The target is a putative anti-sigma-B factor antagonist (anti-anti-sigma-B factor) from Legionella.

Target sequence: MKINAFKPSSEMTFSTVQVDRERLVKYVRETTGDVIKLDLSEVTHCDSAGLALLIEAKRLSTQRSKVCQVEDMPKAVHALAEFCGVDGILNKNEINPM

Starting antibody Fv, with heavy (HC) and light (LC) chains each numbered sequentially: VH: EVKLVESGEGLVKPGGSLKLSCAASGFTGGNNLMSWVRQTPEKRLDWVAYIMVALGYTYYADTVKGRFTISRDNARNTLYLQMSSLKSEDTAMYYCTRIQEPREGPFLGVWGTGTTVTVSS VL: DIVMTQSQKFMSTSVGDRVSVTCKASQNINNYLAWYQQKSGQSPKVVIYSASNRASGVPDRFTGSGSGTDFTLTISNVQSEDLAEYFCHQSYNGKATFGGGTKLEIK

Co-folded model of the target and the binder:
């Protein structure tokens, strides 16, 4: 069974997030398996808008009873998540909305 | 150029409530992280709360958790701090800030002019 | 919580001198440190971010150095307009904390 991963733009920022969100919504809608994979291996920069995209991916997956797996998260993304206080949300398979 | 102007200053008795506002102008995008920072009469700077505006996620200092609520009105481009159960140690100048996020790391790049909250009996 | 310590509360210097303001973190914060200048009656203003990056409009006589736990803001060729209080601030985690401040006085 082949599972395609979603790859965001290499710069996950305010300037790219709207286009990437549209691509993400389509990917989640069209994925038939139980796993939504986000591949961050090509990400070179992330701001808080990029974090919001990751959080939305987890929320959309939970809405469809799917597990969201984030792969190859750069240390800088993890550090930003800790700064923003959302590292707990990103370290879980399920995101609780506020 | 982003400008931040706070309002809602007041003199309040312990246990009282007050709502602060922060009007943002000059927005060109990228105001996703905003926060409140306060400066006590002793000039100590204390972080209070921040909001990730796009999704409404909020984070609070332990000293204000459960008593203060940060929120945003996107239509008015206005940040709020609702304060309740106020204590004398909440007396401070309250600043609204915008967190800037260059590749090198985040910092408090824009500060408002500040608004004073005094809590005394 | 990460404690930020500025051991000198007051420093006195003269125009043209070099002065260094220090800040120590209670744990490794990599380079996630900023320096803020606050002149009397004004809001704080960032001068250095990410330990060593000068903010826009800040004179090149302001330099930041250090990483990990020990950080320094150096002001060379001090000018009278540099009279201010200087605060360090860690942005390593969401419980952001500030140093206690160092007030620079110009003779």
């Amino acid at each position: 069974m082949k599972i395609n991963a979603f790859k965001p733009s290499s710069e996950m920022t305010f300037s790219t997030v709207q286009v990437d969100r549209e691509r993400l919504v389509k990917y989640v809608r069209e994925t038939t398996g139980d796993v939504i994979k986000l591949d961050l291996s090509e990400v070179t920069h992330c701001d808080s808008a990029g974090l919001a995209l990751l959080i939305e991916a987890k929320r959309l997956s939970t809405q469809r009873s799917k597990v969201c797996q984030v792969e190859d998260m750069p240390k800088a993304v993890h550090a930003l998540a800790e700064f923003c206080g959302v590292d707990g949300i990103l370290n879980k398979n399920e995101i609780n909305p506020m | 150029e982003v400008k931040l102007v706070e309002s809602g200053e007041g003199l309040v008795k312990p246990g009282g409530s007050l709502k602060l506002s922060c009007a943002a102008s000059g927005f060109t995008g990228g105001n996703n992280l905003m926060s409140w920072v306060r400066q006590t009469p002793e000039k100590r700077l204390d972080w209070v709360a921040y909001i990730m505006v796009a999704l409404g996620y909020t984070y609070y200092a332990d000293t204000v958790k459960g008593r203060f609520t940060i929120s945003r009105d996107n239509a008015r481009n206005t940040l709020y701090l609702q304060m309740s159960s106020l204590k004398s140690e909440d007396t401070a100048m309250y600043y609204c800030t915008r967190i800037q996020e260059p590749r090198e790391g985040p910092f408090l790049g824009v500060w408002g002019t500040g608004t004073t909250v005094t809590v005394s009996s | 919580d990460i404690v930020m310590t500025q051991s000198q509360k007051f420093m006195s210097t003269s125009v043209g001198d070099r002065v260094s303001v220090t800040c120590k973190a209670s744990q490794n914060i990599n380079n996630y440190l900023a320096w803020y200048q606050q002149k009397s009656g004004q809001s704080p203003k960032v001068v250095i971010y990410s330990a060593s990056n000068r903010a826009s409009g800040v004179p090149d006589r302001f330099t930041g150095s250090g990483s990990g736990t020990d950080f320094t803001l150096t002001i060379s060729n001090v000018q009278s307009e540099d009279l201010a209080e200087y605060f360090c601030h860690q942005s390593y985690n969401g419980k952001a904390t500030f140093g206690g401040g160092t007030k620079l006085e110009i003779k």

All structures and binding effects here are computed, and only experiments could confirm them.

Q: The first round changes HC G to N at position 30, in CDR-H1, and HC Y to Q at position 59, in CDR-H2. The glycine grazes target F14, and the tyrosine rests on target G85. What happens?

A: Computed binding goes up, and this becomes the parent sequence. HC N30 packs against target F14 and hydrogen-bonds to target D47, while HC Q59 only brushes target C84 and G85. The amide probably reaches partners that glycine cannot, though either edit could be responsible.

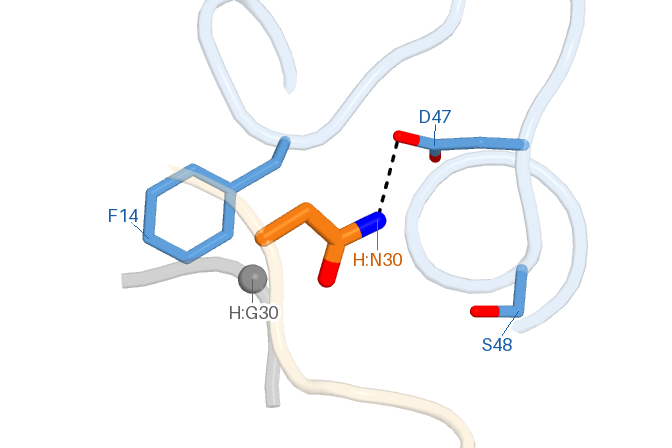
HC G to N at position 30 beside target F14, D47 and S48, with the old side chain gray, the new one orange and target residues blue. Here and below, any dashes link polar atoms that lie close in one sampled model; the description keeps to bonds found in a majority of the models.

Q: HC L33, in CDR-H1, lies against target S48 and C84. What does L to I at position 33 do?

A: It is predicted to diminish binding. Isoleucine adds contact with target F83, but HC N30 loses target F14 and D47, and HC N32 loses its hydrogen bond to target S48. Branching close to the backbone may unsettle the loop.

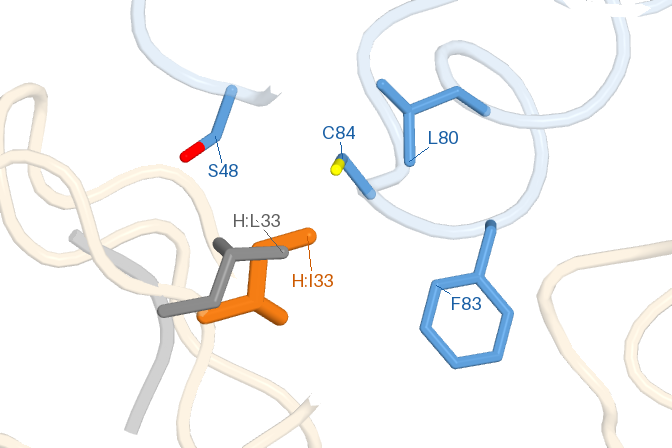
HC L to I at position 33, with target S48, L80, F83 and C84.

Q: HC V53, in CDR-H2, has no steady contact with the target. Does V to S at position 53 matter?

A: The edit is predicted to be neutral and is not kept. Serine makes no steady contact either, which likely explains the tolerance, although neighboring HC M52 slips off target C84 and V86.

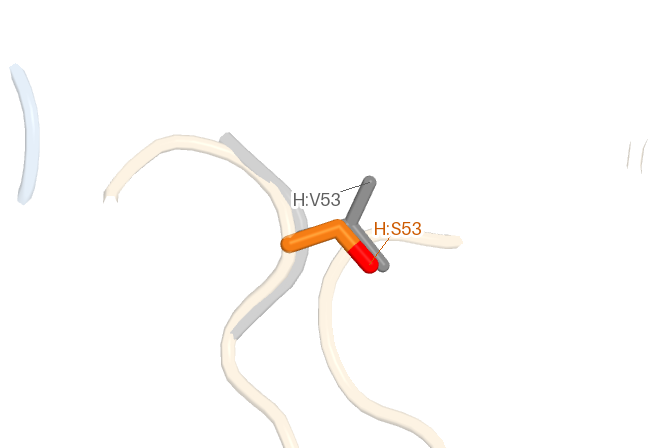
HC V to S at position 53, with no target residue near enough to draw.

Q: HC N32 hydrogen-bonds to target S48, and HC Y57, in CDR-H2, sits on target V86 and I89. What follows from N to L at position 32 with Y to F at position 57?

A: This variant is expected to be a weaker binder. HC F57 keeps both contacts and adds target I55, but HC L32 has no lasting partner. Leucine cannot replace the amide's hydrogen bond, a plausible cause that this pair does not isolate.

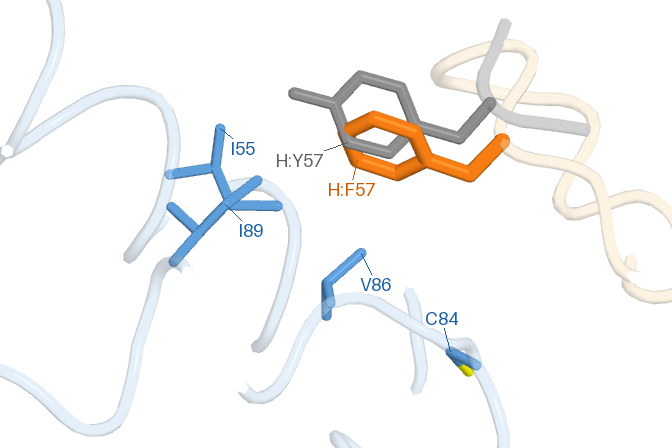
HC Y to F at position 57, with target I55, C84, V86 and I89.

Q: HC L55, in CDR-H2, packs against target A52 and I55. How does L to G at position 55 fare?

A: Computed binding stays about level, and the parent sequence stands. Glycine gives up both contacts, but HC Y57 now reaches target I55 and may compensate.

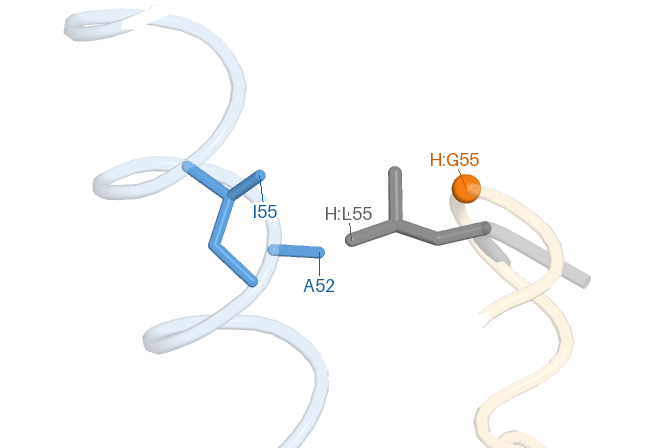
HC L to G at position 55, with target A52 and I55.

Q: HC P106, in CDR-H3, rests on target F83. What about P to Y at position 106?

A: The predicted effect is negative. Tyrosine still meets target F83, but LC S91 loses that ring and LC Y32 loses target A79. The larger side chain probably crowds its light-chain neighbors, and proline may also help shape the loop.

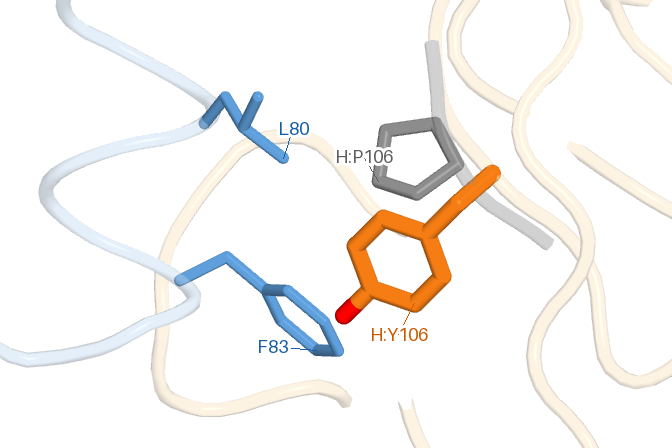
HC P to Y at position 106, with target L80 and F83.

Q: This round pairs HC L to A at position 33 with LC S to T at position 91, in CDR-L3. The leucine contacts target S48 and C84, and the serine contacts target F83. Which way does it go?

A: The pair is predicted to be beneficial, giving a new parent sequence. LC T91 stays on target F83, and HC A33 merely grazes target S48. HC M52 gains target F83, HC A54 gains target A49 and HC L55 gains target L51, although the bond from HC N30 to target D47 goes. Alanine may let CDR-H2 settle closer, but the threonine could also contribute.

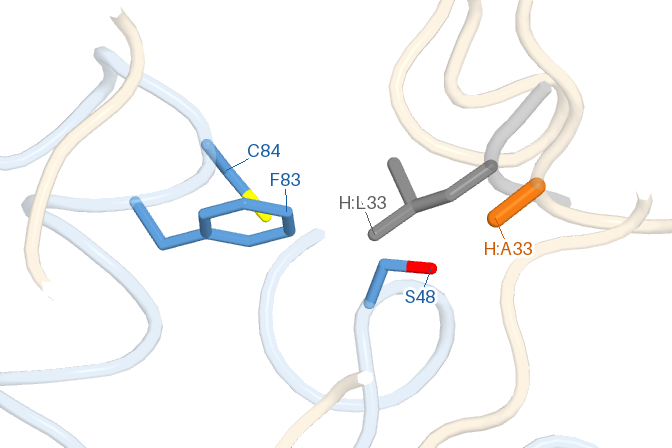
HC L to A at position 33, with target S48, F83 and C84.

Q: HC Q59 lightly touches target F83, C84 and G85. What if Q to Y at position 59 restores the starting residue?

A: Computed binding goes down. Tyrosine finds no steady contact, so the flexible amide may suit this stretch of the target better than a stiff ring. With this edit tested alone, the predictions favor glutamine in the present setting.

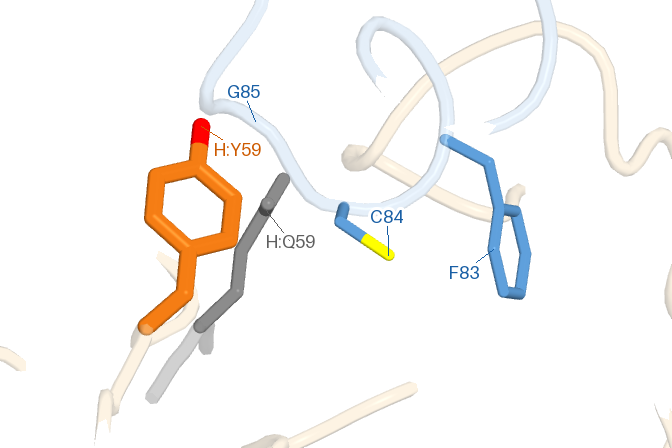
HC Q to Y at position 59, with target F83, C84 and G85.

Q: HC L55 now lies against target S48, L51, A52 and C84. HC R103, in CDR-H3, forms a salt bridge with target E11 and hydrogen bonds with T44 and H45. What comes of L to P at position 55 with R to Y at position 103?

A: The predicted effect is strongly negative. The antibody has no reliable modelled placement, so new contacts cannot be read. Tyrosine lacks the charge to pair with target E11, and proline may distort CDR-H2; either could be to blame.

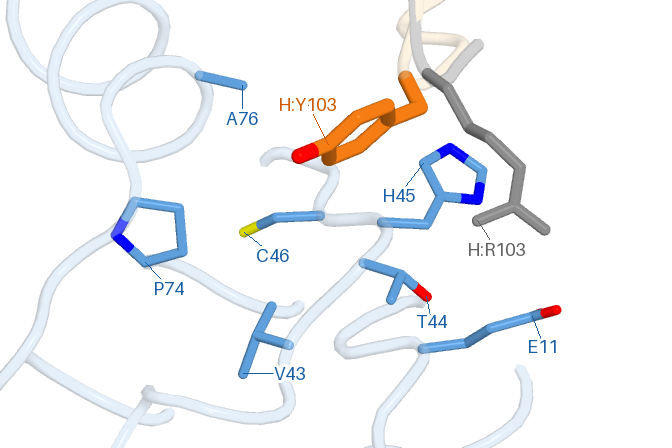
HC R to Y at position 103, with target residues including E11, T44 and H45.

Q: HC N30 packs against target F14, and HC L55 against target S48, L51, A52 and C84. How do N to S at position 30 and L to S at position 55 play out?

A: Together they are predicted to be deleterious. HC S30 only skims target F14, HC S55 only skims target A52 and I55, and HC N32 loses its bond to target S48. Reduced packing is a likely cause, but glycine was tolerated at 55 in an earlier parent sequence, so the leucine cannot be called essential.

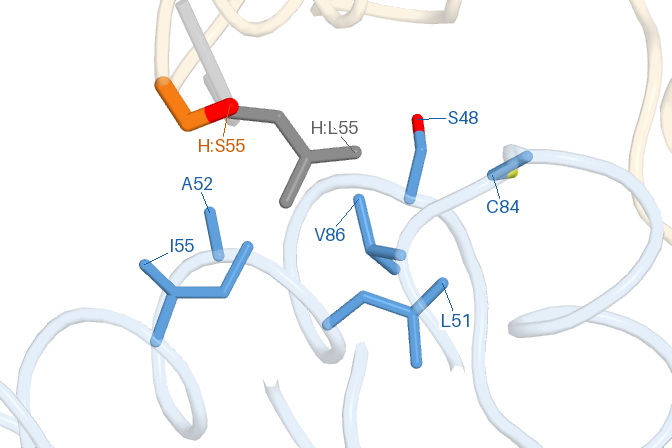
HC L to S at position 55, with target S48, L51, A52, I55, C84 and V86.

Q: HC A33 grazes target S48, and LC N93, in CDR-L3, grazes target E82 and F83. What is the effect of HC A to T at position 33 with LC N to V at position 93?

A: The result is expected to be a much weaker binder. LC V93 remains peripheral. HC T33 hydrogen-bonds to target S48, but HC N32 stops doing so, and HC M52 and A54 lose target F83 and A49. Threonine branches like isoleucine, suggesting that this shape fits poorly at 33, though the valine may share the blame.

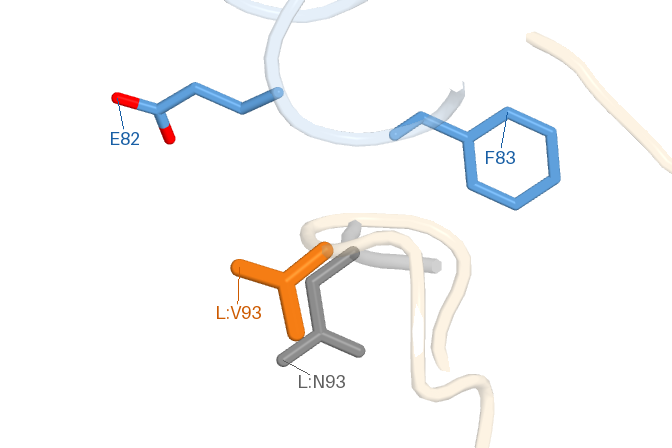
LC N to V at position 93, with target E82 and F83.

Q: In CDR-H3, HC I99 packs on target F83. HC E101 hydrogen-bonds to target S48 and H45 while lying near the like-charged target D47. Where do I to E at position 99 and E to H at position 101 lead?

A: Computed binding falls sharply, and no trustworthy bound arrangement emerges. A charge beside target F83 is probably costly, and histidine may fail to reproduce the glutamate's hydrogen bonds, whatever repulsion it relieves. The two effects cannot be separated.

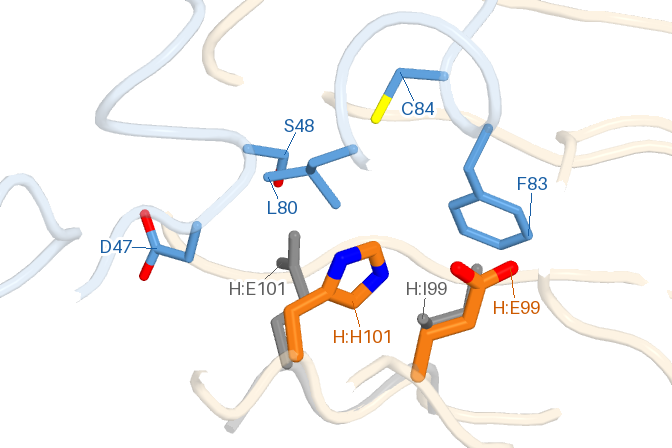
HC I to E at position 99 and E to H at position 101, laid onto the parent sequence's pose, with target D47, S48, L80, F83 and C84.

Q: LC Y32, in CDR-L1, leans on target A79. What does Y to W at position 32 bring?

A: Tryptophan is predicted to diminish binding. It spreads across target A76, A79 and L80, while HC R103 loses its backbone hydrogen bond to target H45. The bigger ring may shift CDR-H3, but the contacts do not clearly explain the result.

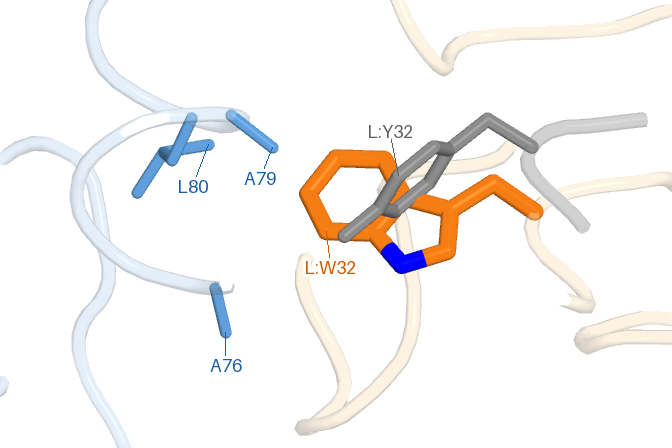
LC Y to W at position 32, with target A76, A79 and L80.

Q: LC Y92, in CDR-L3, makes glancing contact with target A79, E82 and F83. How about Y to R at position 92?

A: The edit is predicted to boost binding and joins the parent sequence. Arginine forms a salt bridge with target E82, with no other contact changes. The gain likely comes from giving that acidic side chain an oppositely charged partner.

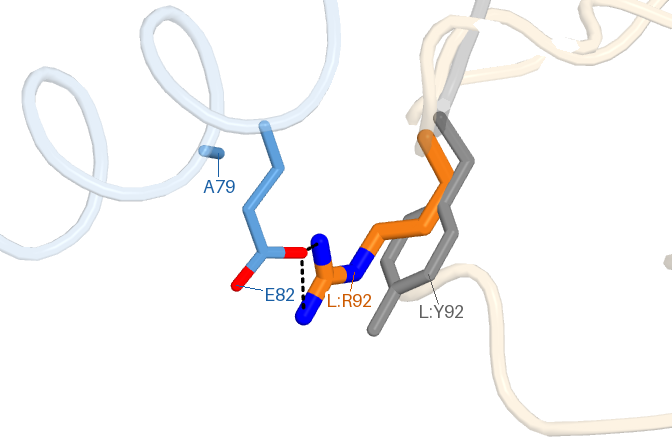
LC Y to R at position 92, with target A79 and E82.

Q: LC N93 still just brushes target E82 and F83. What does N to G at position 93 change?

A: The predicted effect is neutral, so asparagine stays. Glycine keeps the same faint contacts, suggesting that the amide adds little. HC Q59 gains a hydrogen bond to the backbone of target C84, with no clear computed benefit.

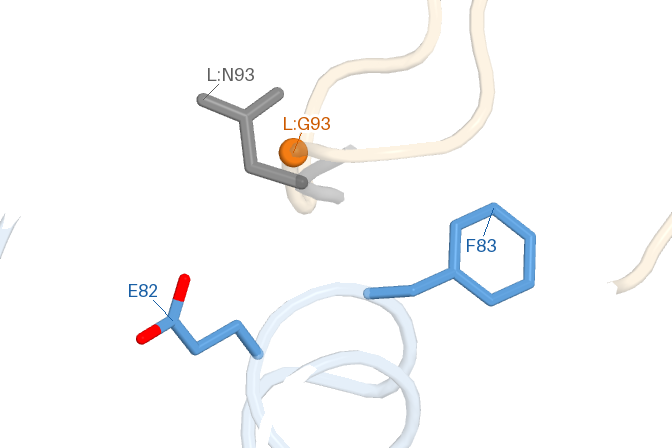
LC N to G at position 93, with target E82 and F83.

The best design overall carries HC N30, A33 and Q59 with LC T91 and R92. It has a confidently modelled interface and is expected to be a much stronger binder than the starting antibody.

Final sequence: VH: EVKLVESGEGLVKPGGSLKLSCAASGFTGNNNAMSWVRQTPEKRLDWVAYIMVALGYTQYADTVKGRFTISRDNARNTLYLQMSSLKSEDTAMYYCTRIQEPREGPFLGVWGTGTTVTVSS VL: DIVMTQSQKFMSTSVGDRVSVTCKASQNINNYLAWYQQKSGQSPKVVIYSASNRASGVPDRFTGSGSGTDFTLTISNVQSEDLAEYFCHQTRNGKATFGGGTKLEIK

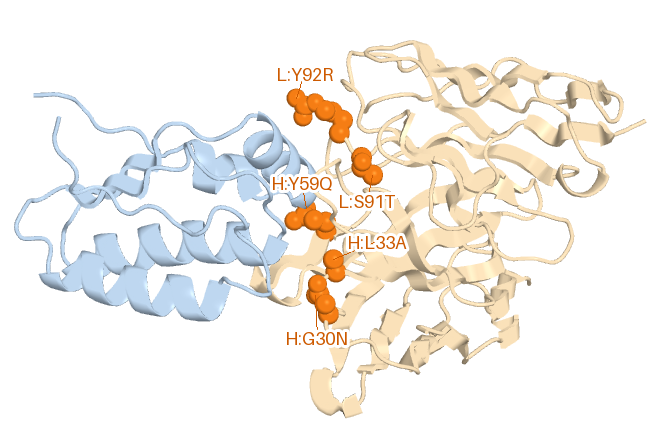
The final complex, with the target pale blue, the binder pale orange and side chains that differ from the start as orange spheres.

What does this target want from a binder? The predictions favor compact or nonpolar side chains around target F83, supplied by HC M52, I99 and P106 and LC T91. HC L55 and Y57 cover the helical surface around target L51, A52, V86 and I89, and HC N30 meets target F14. They also favor hydrogen-bonding partners for target S48, at HC N32 and E101, and arginines facing the acids: HC R103 for target E11 and LC R92 for target E82. Alanine at HC 33 and glutamine at HC 59 appear to suit this arrangement.

The predictions disfavor isoleucine, and possibly threonine, at HC 33, and larger rings at HC 59, HC 106 and LC 32. Replacing HC N32, I99, E101 or R103 also looks risky, though each is tested only alongside another edit. Added contacts are a poor guide when they come at the cost of a neighbor's.